Scientist: The target is a bacterial aspartyl protease: MGRITLKIKVENLEDILRAERGQLAPEQVRSVQVDALVDTGATLLCLPANAIAGLGLSLLSTRKITTANGPVEIRLFRGARLTIFNRTCTVDVMELQNGVPALIGYVPLEVLDLTLDLKRHAVVPNPEHGDEIVLDLFPCMACHEGGFAPALAGAERRL

The starting minibinder is: EESLLDPDASPEVDRLYGLFYNRLQELFERGASDEEYWEAFAILRRAVRLYRREQRERRRRRQ

A model of the two together, with the target as the first chain:
Amino acid sequence: MGRITLKIKVENLEDILRAERGQLAPEQVRSVQVDALVDTGATLLCLPANAIAGLGLSLLSTRKITTANGPVEIRLFRGARLTIFNRTCTVDVMELQNGVPALIGYVPLEVLDLTLDLKRHAVVPNPEHGDEIVLDLFPCMACHEGGFAPALAGAERRL
Amino acid sequence: EESLLDPDASPEVDRLYGLFYNRLQELFERGASDEEYWEAFAILRRAVRLYRREQRERRRRRQ
């Protein structure tokens, strides 16, 4: 299977919440758009350090490890709002060094009800749901959309 | 949420994370292609899978 890339938008969640409350202008929300490599074997969103700093995300945890080539510090951040095709979710972000391309793993794709289309070499809305988001995300919410009001924004949402 | 950076992660998980970050540094210094970076992410996948297996085993022992 060939390499797949995906254009993503990442925003500071706290800035979005402030903007929704009228405490920040929408254009002041910290944001980045990047092309990310898609790796469904990986779990998380990974971004280079300068993107994380520009977004102003909050440090969640740090781990230092010693290697044969010296110490390595690994950081995880929280508070990112991810948007693909007008679908949004909140994600944690693993820091990569600058110059390294972004990576998006399978969890955010699954939350946004997106799937791989190998014929097109692209990420597309789940064809079993059309352009709608299914909200029965488990476990006690495994019942499908019968009776739920729509809760998430997306390219198109069924009511 | 700290599961991937848990201080109780095994030395083998730490080794894989270190290998991943060192490989990225080597690729960056060389000016590597996006394809080479994509291949390097397989090391991260191995680290995450091993960590998750260890956490399942740890939870079973706490029963």

Colleague: Every structure and outcome here is a computer prediction of the interface, not a laboratory measurement.

Scientist: Is Y21→F in the binder a gain or a loss?

Colleague: Seemingly neither; the prediction is a wash. The edit removes a hydroxyl from the first helix, but neither version settles convincingly on the target. The starting design remains the current lead.

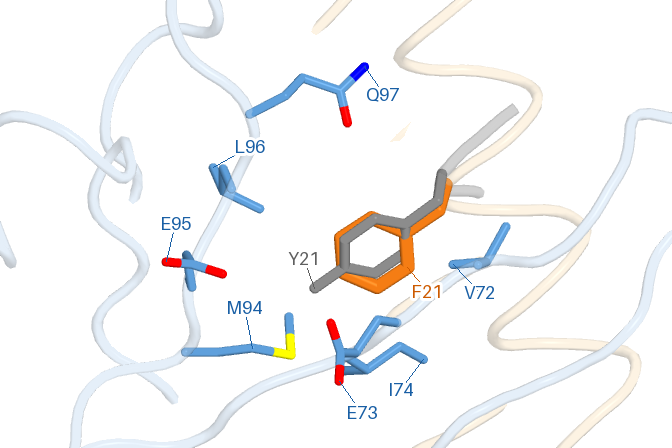
Y21→F near the target's V72, I74 and Q97, with the old side chain gray, the new one orange and target residues blue. Dashes in these pictures mark polar contacts in a single prediction; the text follows the consensus of the predictions, so the two can differ.

Scientist: Can I make F28→Y + F41→L without losing binding?

Colleague: No, predicted binding drops. One helix gains a hydroxyl and the other loses a ring. With no reliable placement before or after, I can't assign the loss to either edit. Both are dropped.

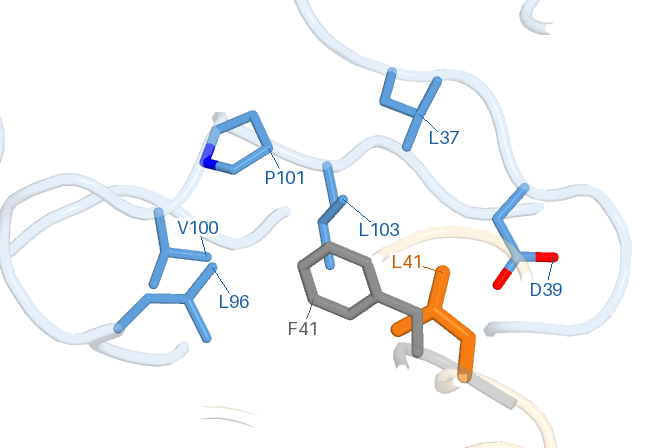
F41→L near the target's L37, L96, V100 and L103.

Scientist: Does D6→F make it bind better?

Colleague: No, it is predicted to bind worse. An aromatic ring replaces an acid in the opening loop, but the binder's position remains too uncertain to explain why. D6 stays.

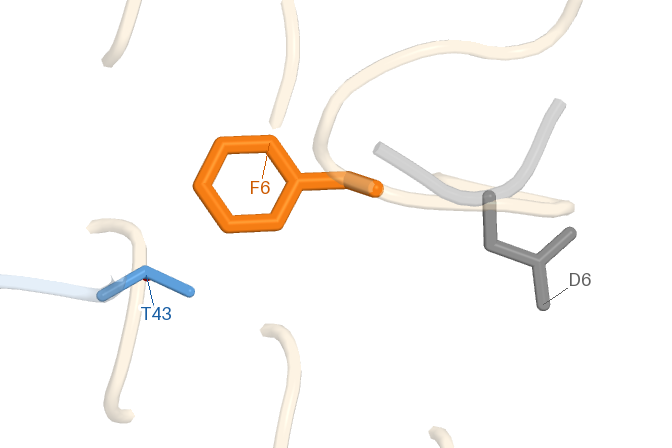
D6→F near the target's T43, with the old binder laid onto the new pose.

Scientist: True or false: F28→V strengthens binding.

Colleague: True, predicted binding improves greatly. The binder now has a credible pose, with V28 in the first helix resting against the target's G99. Perhaps the smaller side chain lets the helix approach that loop where a ring would not. This becomes the current lead.

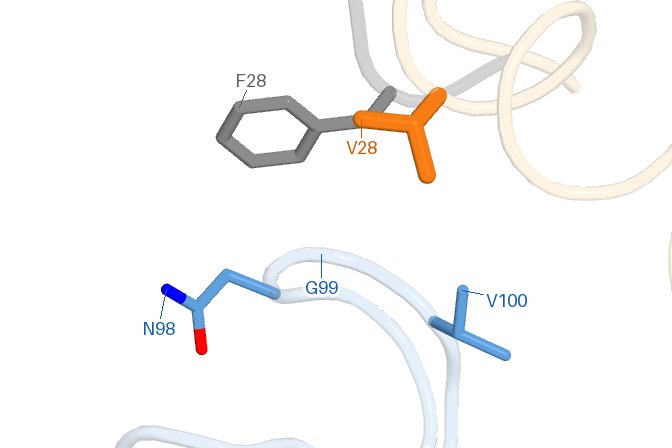
F28→V beside the target's N98, G99 and V100.

Scientist: Should E1→R go in?

Colleague: It's optional; predicted binding is about the same. The charge reverses at the binder's tip, where neither residue keeps contact with the target. We keep E1.

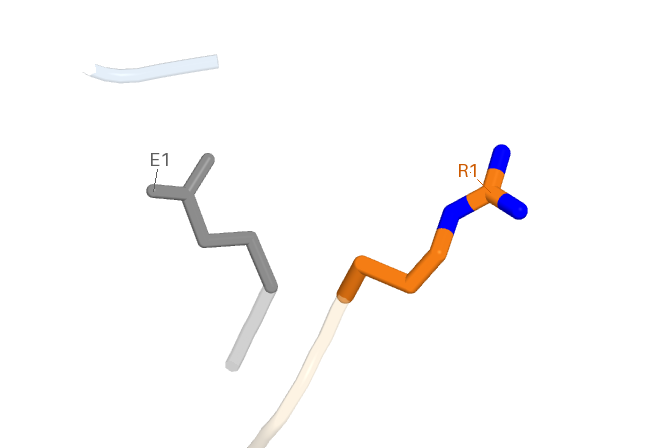
E1→R, with the old binder laid onto the new pose and no target residue close enough to draw.

Scientist: How do you read L24→I, gain or loss?

Colleague: A large predicted loss. L24, in the first helix, lies against the target's V100, and isoleucine touches both V100 and Q97, so the contacts don't explain it. Branching next to the backbone may suit this helical position poorly. Leucine stays.

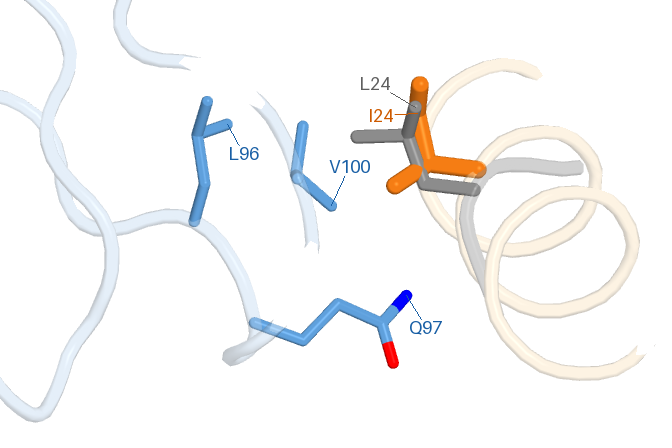
L24→I beside the target's L96, Q97 and V100.

Scientist: Is it safe to make L5→F + V48→D?

Colleague: Yes, binding should improve, by the prediction. In the opening loop, L5 meets the target's I74, R75 and L76, while F5 meets R63, I74 and L76. In the second helix, V48 only grazes the target's G41 and T43, whereas D48 hydrogen-bonds to T43 and its backbone, plausibly a better match for that polar spot.

Elsewhere, the binder's W38 picks up the target's D39, and its L44 picks up A42. V28 leaves the target's G99, so that contact appears dispensable. The pair shares the credit and joins the current lead.

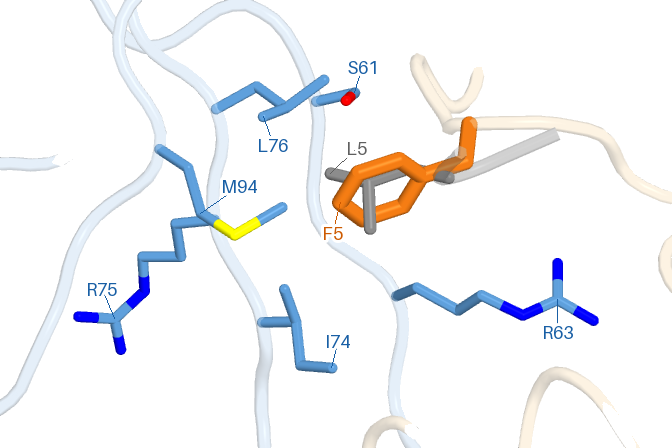
L5→F among the target's R63, I74, R75 and L76.

Scientist: Does L19→A help binding?

Colleague: No, predicted binding stays about level. Neither side chain has a lasting target contact from this spot on the first helix, so trimming it probably takes nothing from the interface. We keep L19.

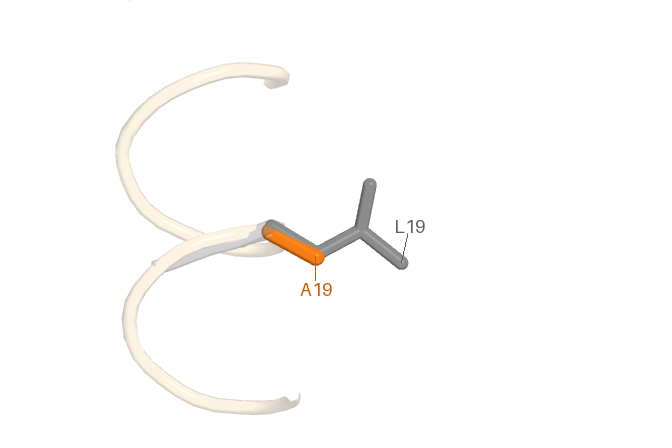
L19→A, with no target residue close enough to draw.

Scientist: True or false: F41→Q + D48→A tightens binding.

Colleague: False; predicted binding gets much weaker, and the pose becomes unreliable. In the current lead, F41 sits against the target's hydrophobic L37, L96, V100 and L103, a poor setting for polar glutamine. Alanine also can't make D48's hydrogen bonds to the target's T43. Either change could be responsible, and neither is kept.

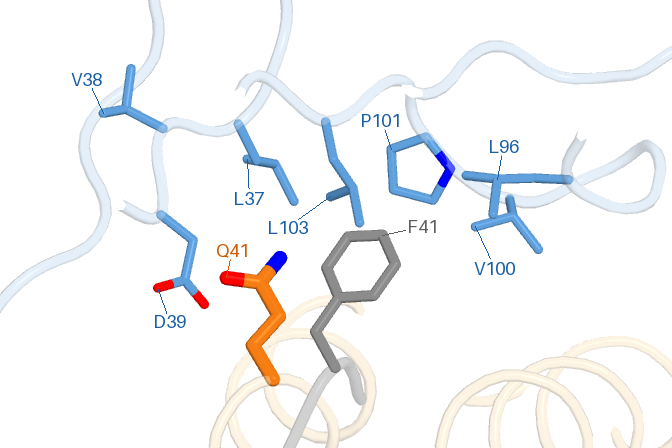
F41→Q by the target's L37, L96, V100 and L103.

Scientist: Does L44→F belong in the design?

Colleague: No; it is predicted to undermine binding badly. The binder's L44, in the second helix, fits against the target's A42 and M94, and phenylalanine also reaches C46 and L103. The binder's F5 gains a backbone hydrogen bond to the target's R63, but its R52 loses one to T43. I suspect the ring is too bulky and shifts the helix. Leucine stays.

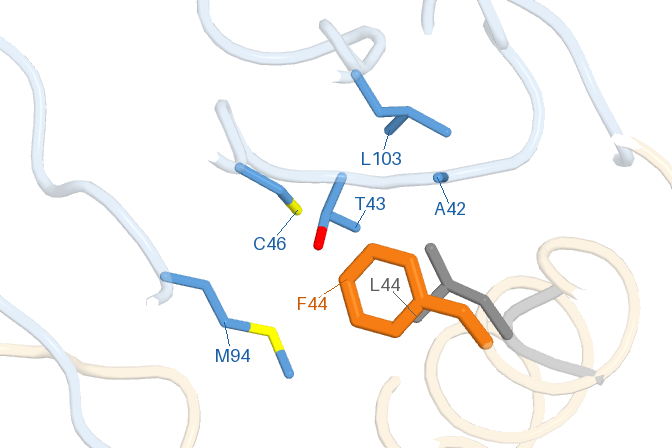
L44→F near the target's A42, C46, M94 and L103, with the old binder laid onto the new pose.

Scientist: Would you call S3→N a gain or a loss?

Colleague: Neither, as modelled. S3 in the opening loop just brushes the target's S61, and asparagine has no stable partner. The binder's R52 gains a hydrogen bond to the target's G41 backbone without evident benefit. We keep S3.

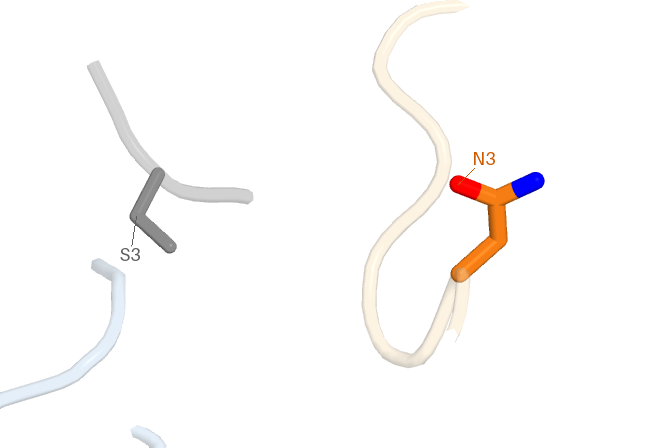
S3→N, with the old binder laid onto the new pose and no target residue close enough to draw.

Scientist: Can I make Q25→E + E35→D without giving up binding?

Colleague: Yes, binding is expected to hold steady. Position 25, in the first helix, skims the target's Q97 either way. In the second helix, D35 preserves E35's salt bridge to the target's R3, suggesting that either acid can reach. The bond from the binder's R52 to the target's G41 appears again, but the current lead stands.

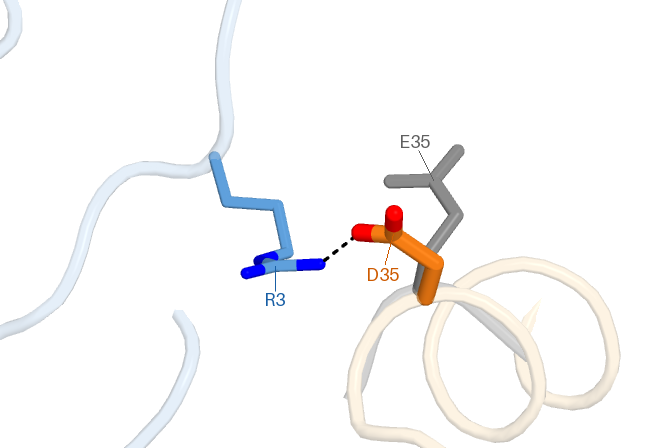
E35→D beside the target's R3.

Scientist: Does it bind better with A9→V?

Colleague: No, the prediction hardly moves. Valine turns a glancing loop contact with the target's R63 into proper packing, while the binder's D6 loses its backbone hydrogen bond to that arginine. The two may cancel. A9 stays.

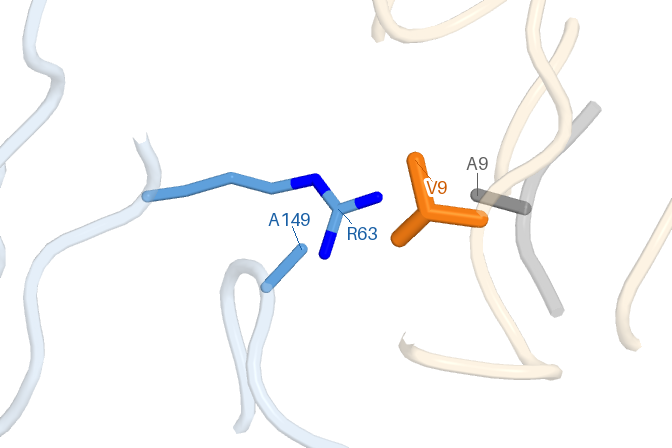
A9→V near the target's R63 and A149.

Scientist: True or false: F5→M improves binding.

Colleague: False; predicted binding is essentially unchanged. F5 nestles against the target's R63, I74 and L76, while methionine only grazes R63 and L76. The ring therefore seems unnecessary, which hints that D48 matters more in their joint gain, though no round tests that edit alone. We keep F5.

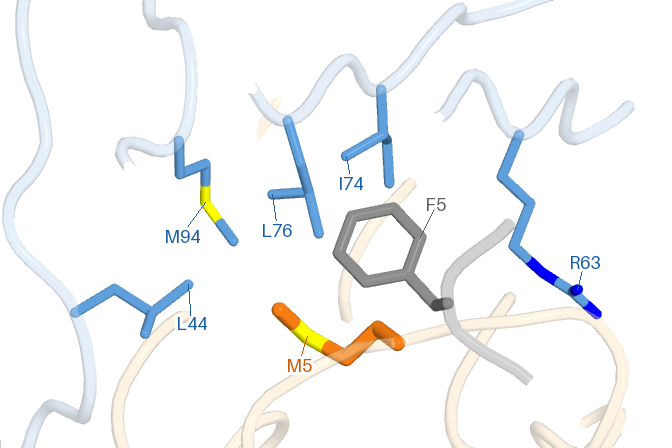
F5→M near the target's R63, I74, L76 and M94.

Scientist: Should we include D6→L?

Colleague: Yes; it boosts predicted binding. Leucine keeps the backbone hydrogen bond to the target's R63 and adds side-chain packing, probably along the arginine's carbon stem. The binder's F5 gains a backbone bond to R63 too, its D48 meets the target's A42, and its R52 bonds to the G41 backbone.

Phenylalanine here fares worse than aspartate in the unsettled starting design, so shape or context may matter as well as hydrophobicity. L6 joins the current lead.

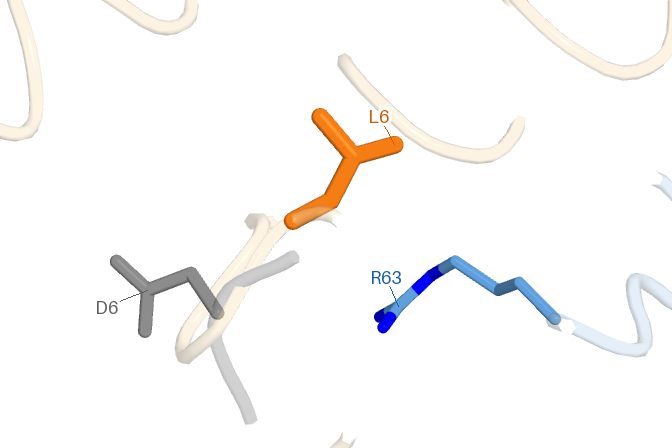
D6→L beside the target's R63.

Scientist: Is Y21→R a gain or a loss, in your view?

Colleague: It looks like a wash in the prediction. Y21 spreads across the target's V72, I74, E95, L96 and Q97, hydrogen-bonding to the E95 backbone. Arginine retains the packing on V72 and Q97 and the bond from its own backbone to Q97. It also hydrogen-bonds through its side chain to Q97 and the E73 backbone, which may offset the lost packing. Y21 stays.

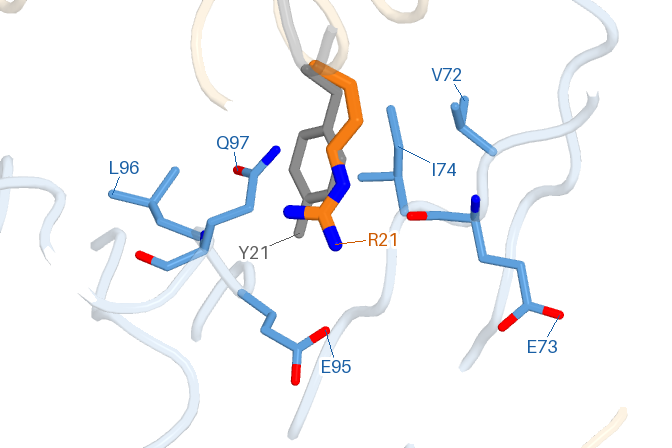
Y21→R among the target's V72, E73, E95 and Q97.

Scientist: Can I make D14→L without weakening it?

Colleague: Yes, predicted binding holds. D14, in the first helix, forms a salt bridge with the target's R63 and touches I65. Leucine packs against both, while the binder's L6 loses its packing on R63. The salt bridge seems replaceable, but with no gain we keep D14.

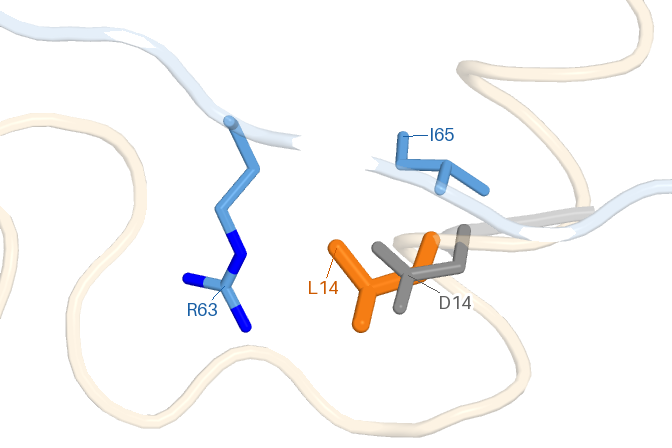
D14→L beside the target's R63 and I65.

Scientist: Does Y17→I raise binding?

Colleague: No, predicted binding falls. Y17, in the first helix, spans the target's I74 and M94; isoleucine meets I65 and I74 instead. Nearby packing rearranges: the binder's Y21 trades the target's L96 for M94, F5 loses M94, the binder's L44 loses A42, and V28 regains G99. The long ring may help organize this hydrophobic cluster, so Y17 stays.

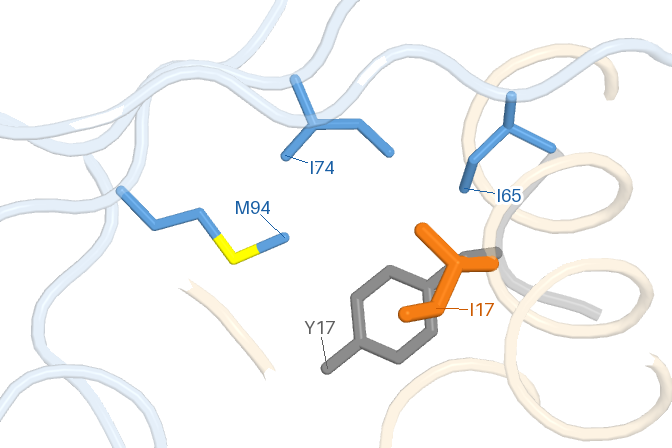
Y17→I near the target's I65, I74 and M94.

Scientist: Which design is best overall?

Colleague: The one carrying F28→V, L5→F + V48→D and D6→L. It has a confidently modelled interface and is predicted to bind far better than the start: EESLFLPDASPEVDRLYGLFYNRLQELVERGASDEEYWEAFAILRRADRLYRREQRERRRRRQ

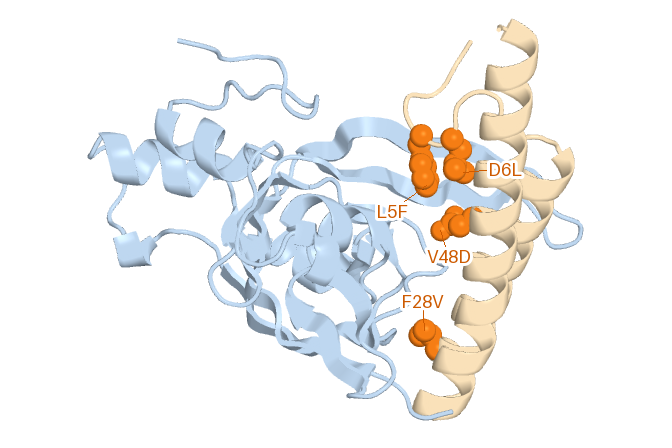
The final complex, with the target pale blue, the binder pale orange and side chains that differ from the start as orange spheres.

Scientist: What does this target want from a binder?

Colleague: The predictions favor a closely fitted hydrophobic center. The binder's Y17 covers the target's I74 and M94, and its F41 covers L37, L96, V100 and L103, with F20, Y37 and W38 adding aromatic packing. Leucine suits binder positions 24 and 44, and valine is preferred to phenylalanine at 28. Position 21 accepts tyrosine or arginine.

Around that center, they favor polar partners: the binder's D48 and R52 for the target's G41 to T43 loop, R45 for the target's D39, and an acid at 35 for its R3. The target's R63 takes backbone hydrogen bonds and hydrophobic packing from the binder's F5 and L6, though methionine also serves at 5.

They argue against isoleucine at binder positions 17 or 24, a bulky ring at 44, and removing F41 and D48 together. The edits at 1, 3, 9, 14 and 19 make little difference, and extra contacts alone don't ensure better predicted binding.